The binder covered a largely helical surface of a HEPN domain-containing protein from the TACK group. Leucines, a tryptophan and two tyrosines gave this patch a hydrophobic character, while arginines and a glutamate offered charged partners. All structures and binding effects described here were predicted by computation, and none is an experimental finding.

Target sequence: MGNPSHHAKIAEENFRGALAELENGRFSNVGLLCLRALEQMIEACASKEHLHFHEHPRIAHMDRRSWLKAHHPDLLVIWDQLWGIYGALGYGGQNGERAEQALTMLKKCLGELSKREKIEIGGL

Starting minibinder, 93 residues: MTEDEFEALVKRVFRRAAEEAVAARRARGEDVSLGQELVEYDAETMTGFVLAEFDGQEIPSFDELAEALAGYPQFQALSHDQIVDLLRAAADS

The binder's second helix supplied much of the interface, setting Y41, T45, M46 and F49 around target W83. Its first helix and loops reached target R26, R58 and Y91, among others.

## Trial 1: E7Y

The E7Y variant had far higher predicted affinity than the starting design. In the first helix, a salt bridge to target R58 gave way to tyrosine packing against that arginine. Binder D4 took up a salt bridge to R58, while binder L51 lost contact with it. The arginine probably benefited from having both an aromatic and an acidic partner. E7Y was kept.

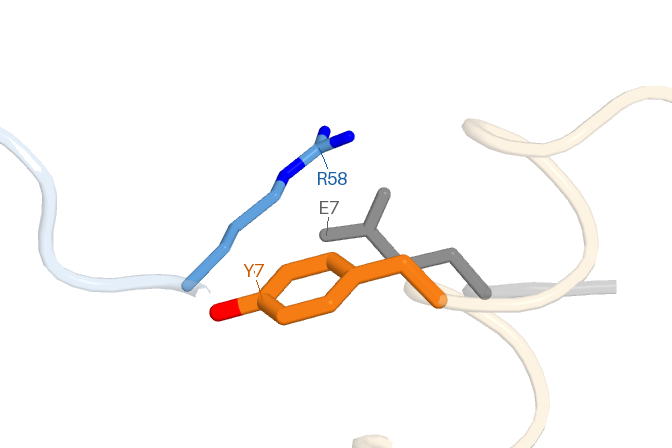
E7Y beside target R58, with the old side chain in gray, the new one in orange and the target in blue. Dashes in these pictures mark polar contacts in a single prediction; the text counts only contacts that most of the models share.

## Trial 2: F49M

Under F49M, predicted affinity fell below that of the best design so far. The second-helix phenylalanine had rested against target H61 and W83, whereas methionine reached only H61. A new hydrogen bond from binder R25 to the target G90 backbone apparently did not compensate, and F49 stayed.

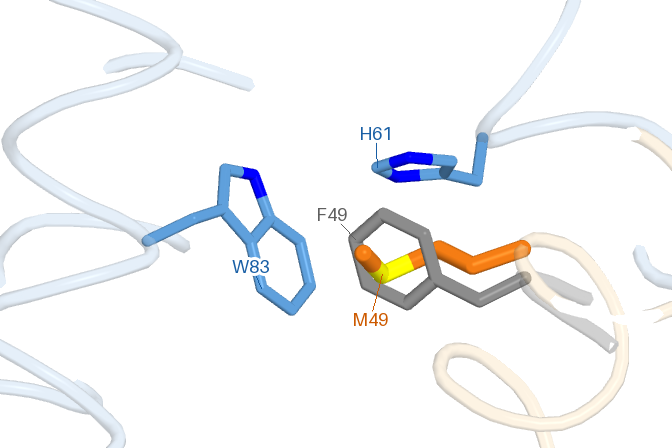
F49M with target H61 and W83.

## Trial 3: E44L

E44L was predicted to be strongly affinity-reducing. The glutamate, in the second helix, had only grazed target P57, and the variant could not be placed reliably on the target. So slight a contact did not explain the loss. E44 was retained.

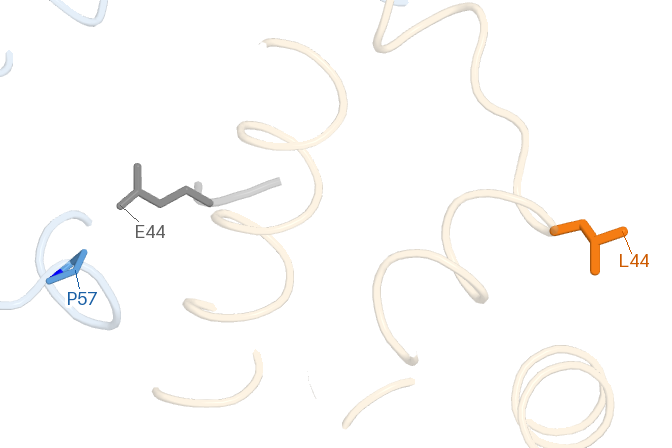
E44L near target P57, with the variant superimposed on the earlier design's pose.

## Trial 4: Y41Q

Against the best design so far, Y41Q ranked lower for predicted binding and was dropped. From the second helix, tyrosine had touched target L32, L35, W83 and Y86 and hydrogen-bonded to E39. Glutamine instead bonded to target R36, the binder shifted, and its D31 lost a salt bridge to target R26. The ring probably helped anchor the helix.

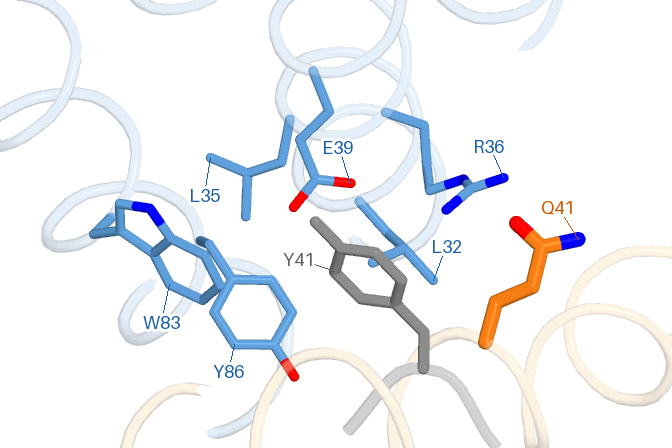
Y41Q among target L32, L35, R36, E39, W83 and Y86.

## Trial 5: M46L

The M46L variant had much lower modelled affinity and was discarded. Methionine in the second helix had spanned target W83 and Y86, but leucine met only W83. Both side chains are hydrophobic, which suggested that leucine's shorter, branched shape was the difficulty.

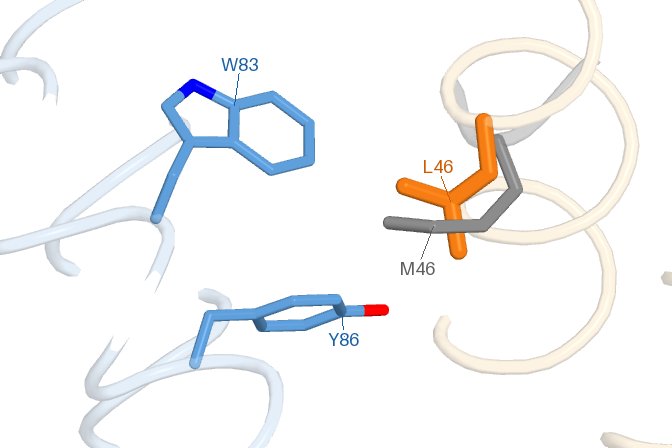
M46L with target W83 and Y86.

## Trial 6: R25Y

Under R25Y, computed affinity dropped sharply. The first-helix arginine had donated a hydrogen bond to target S28, and with tyrosine no dependable bound arrangement emerged. A rigid ring may have fitted poorly where a flexible donor had served. The substitution was set aside.

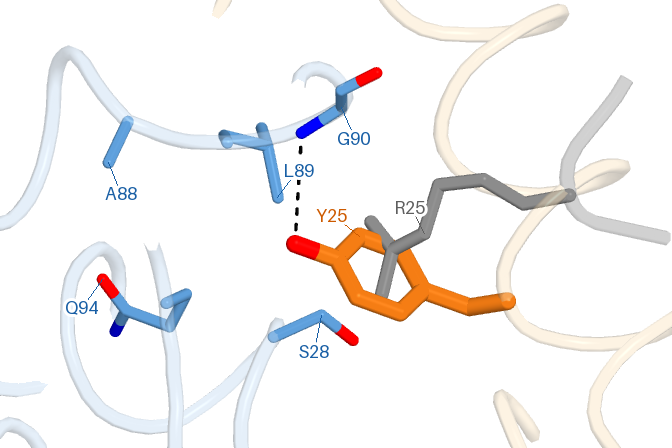
R25Y near target S28, A88, L89, G90 and Q94.

## Trial 7: R25K and T45S

Together, R25K and T45S were predicted to be affinity-enhancing. Lysine kept the bond to target S28, lay against G90 and added hydrogen bonds to the backbone of L89 and G90, whose carbonyls suit an ammonium group. In the second helix, serine preserved contact with target W83 and restored a hydrogen bond to H61 seen in the starting design. Both were carried forward, although neither could be credited separately.

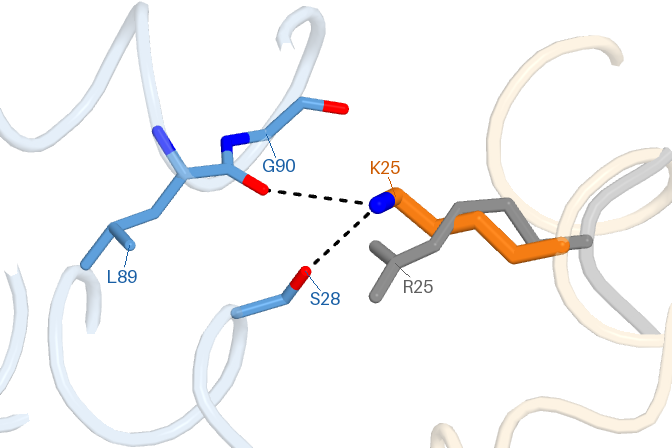
R25K with target S28, L89 and G90.

## Trial 8: M46F

Compared with the best design so far, M46F ranked higher for predicted binding and was adopted. Phenylalanine touched the same target residues as methionine, W83 and Y86. A broad, rigid ring plausibly fitted this aromatic pair more closely, while providing the reach that leucine had lacked.

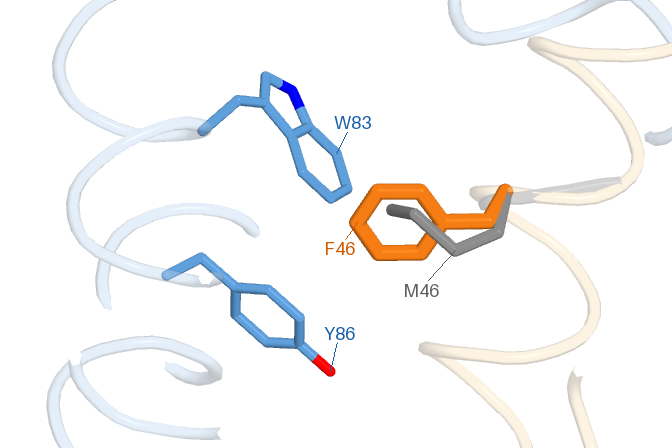
M46F against target W83 and Y86.

## Trial 9: F49N

Predicted affinity was far lower for the F49N variant, which was rejected. Phenylalanine by now contacted target H61, M62 and W83. Asparagine offered only a hydrogen bond to H61, and binder Y41 and S45 lost their contacts with that histidine. A small polar group seemed a poor replacement for nonpolar coverage.

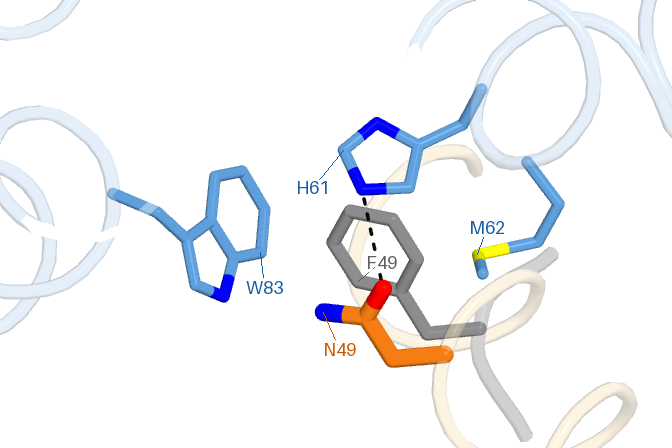
F49N with target H61, M62 and W83.

## Trial 10: Y41W

With Y41W, modelled affinity moved downward, so tyrosine remained. Tryptophan preserved most of the packing and a hydrogen bond to target E39, but lost target H61. Binder D31 also lost its salt bridge to target R26, and binder L38 parted from target S28. The larger ring may have disturbed the surrounding fit.

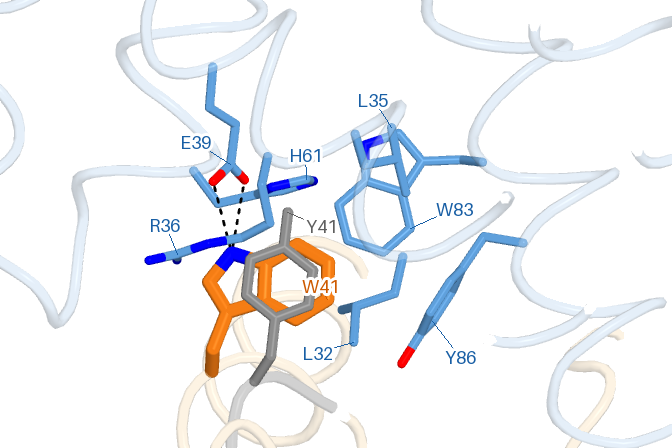
Y41W among target L32, L35, R36, E39, H61, W83 and Y86.

## Trial 11: K25Q and D42W

The combination of K25Q and D42W was computed to be strongly affinity-reducing. Glutamine held target S28 but gave up L89 and G90. In the second helix, aspartate had hydrogen-bonded to target Y86 and Y91; tryptophan lay against Y86 and L89, bonding to Y86 through the backbone and losing Y91. Either loss of polar contacts could have mattered, and neither substitution was kept.

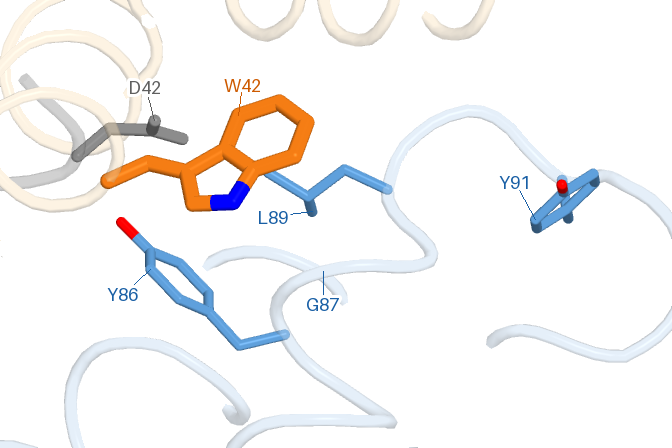
D42W with target Y86, G87, L89 and Y91.

## Trial 12: A17W

Set against the best design so far, A17W ranked far lower for predicted binding and was abandoned. Alanine and tryptophan alike only brushed target Y91 from the first helix, but binder loop residue P73 lost its contacts with target G87 and Y91. The added bulk may have acted indirectly by displacing that loop.

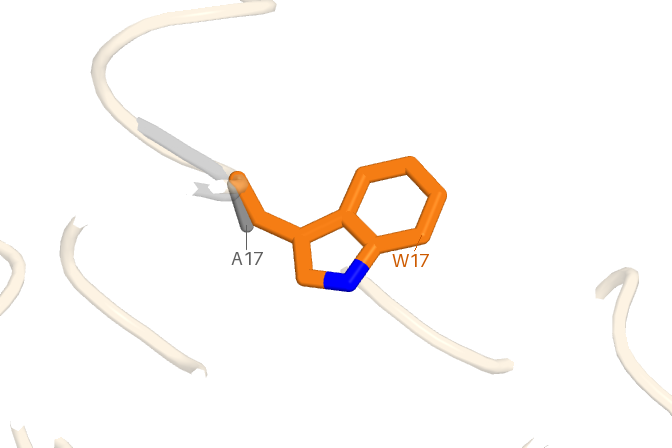
A17W, with no target residue near enough to be drawn.

## Trial 13: Y7F and L34A

The variant carrying Y7F and L34A had much lower expected affinity and was not retained. Phenylalanine still lay against target R58, whereas shortening the loop leucine removed its packing with target N29, L32 and L33. Binder L38 and Y41 also lost some contact. The missing leucine seemed the likelier cause, although the substitutions were not tested apart.

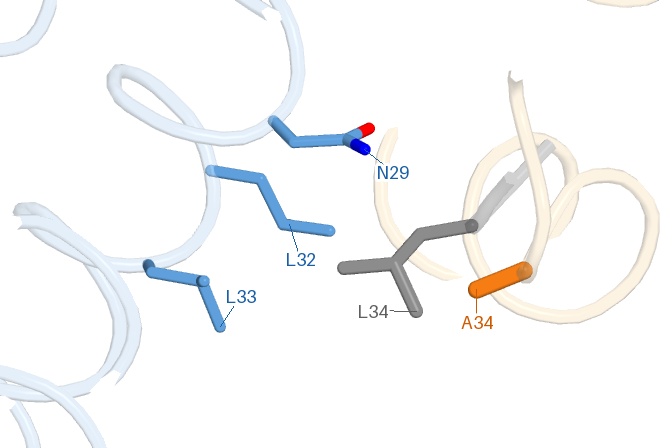
L34A with target N29, L32 and L33.

## Trial 14: D4E and Q74F

Under D4E and Q74F, predicted affinity declined, and both were dropped. Glutamate in the first helix maintained the salt bridge to target R58, and the loop phenylalanine touched target Y91 as glutamine had. Binder K25 gained a bond to the target G92 backbone, while binder Y41 lost target R36. These contacts gave no clear explanation.

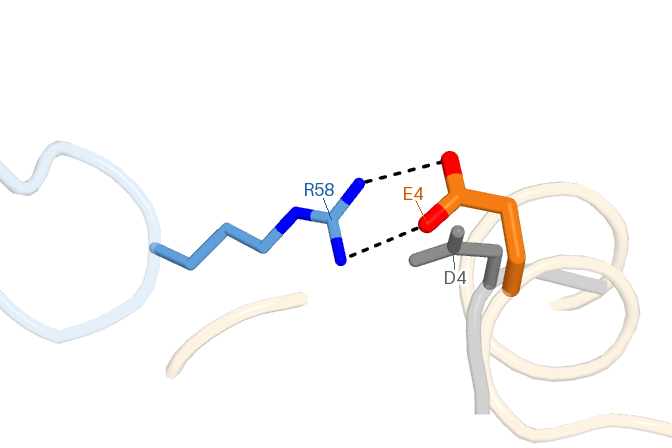
D4E beside target R58.

## Trial 15: D42E

D42E was modelled as affinity-reducing, so aspartate stayed. Glutamate retained the hydrogen bonds and packing with target Y86 and Y91, but binder K25 lost its bond to the target L89 backbone. Although binder S45 gained packing against target H61, the extra methylene may have strained a closely spaced polar network.

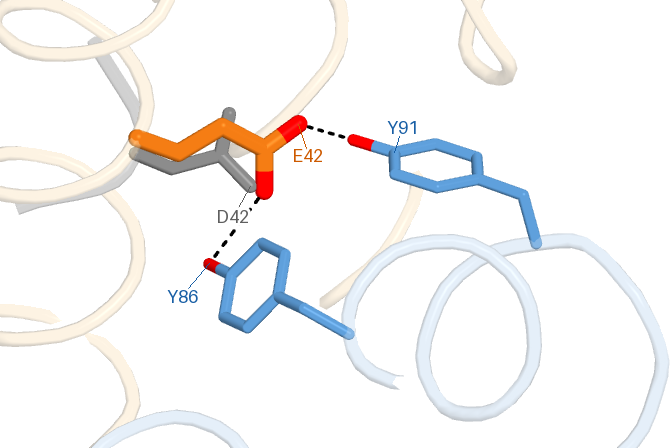
D42E with target Y86 and Y91.

## Trial 16: F49L

Relative to the best design so far, F49L ranked far lower for predicted binding and was discarded. Leucine kept target H61 and W83 but missed M62. Binder Y41 and S45 again lost their contacts with target H61, suggesting that the phenyl ring also supported neighbouring interactions.

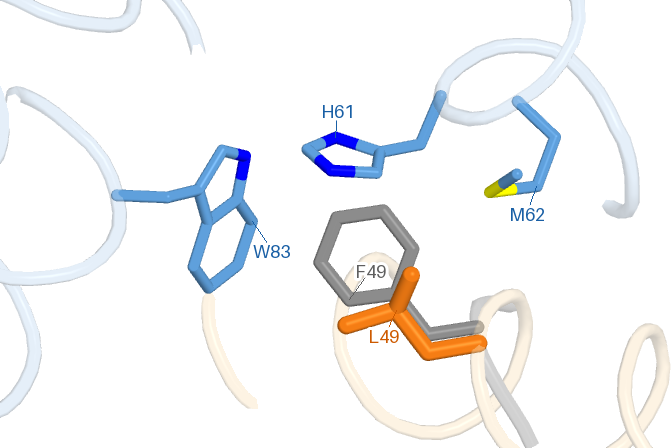
F49L with target H61, M62 and W83.

## What the target wanted from a binder

The best design overall came from trial 8 and carried E7Y, R25K, T45S and M46F. Its predicted binding was far better than that of the starting design, and its interface was modelled with confidence.

Final sequence: MTEDEFYALVKRVFRRAAEEAVAAKRARGEDVSLGQELVEYDAESFTGFVLAEFDGQEIPSFDELAEALAGYPQFQALSHDQIVDLLRAAADS

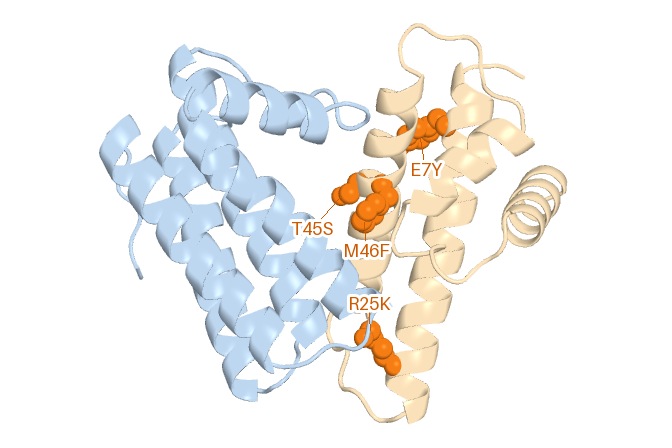
The whole final complex, with the target in pale blue, the binder in pale orange and side chains that differ from the start as orange spheres.

The predictions favored an aromatic face on the binder's second helix: tyrosine at 41, packing widely and bonding to target E39, phenylalanine at 46 across target W83 and Y86, and phenylalanine at 49 over target H61, M62 and W83. Around it they favored a short acid at binder position 42 for the two target tyrosines and, as a pair, lysine at 25 and serine at 45. Target R58 was best served by binder Y7 alongside D4, and binder L34 probably supplied useful hydrophobic cover.

The predictions disfavored nonaromatic replacements at binder positions 41 and 49, leucine at 44 or 46, tryptophan at 17 or 41, and tyrosine at 25. Even substitutions that preserved charge or hydrophobicity could lower expected affinity, so side-chain length and shape appeared to matter alongside chemical class.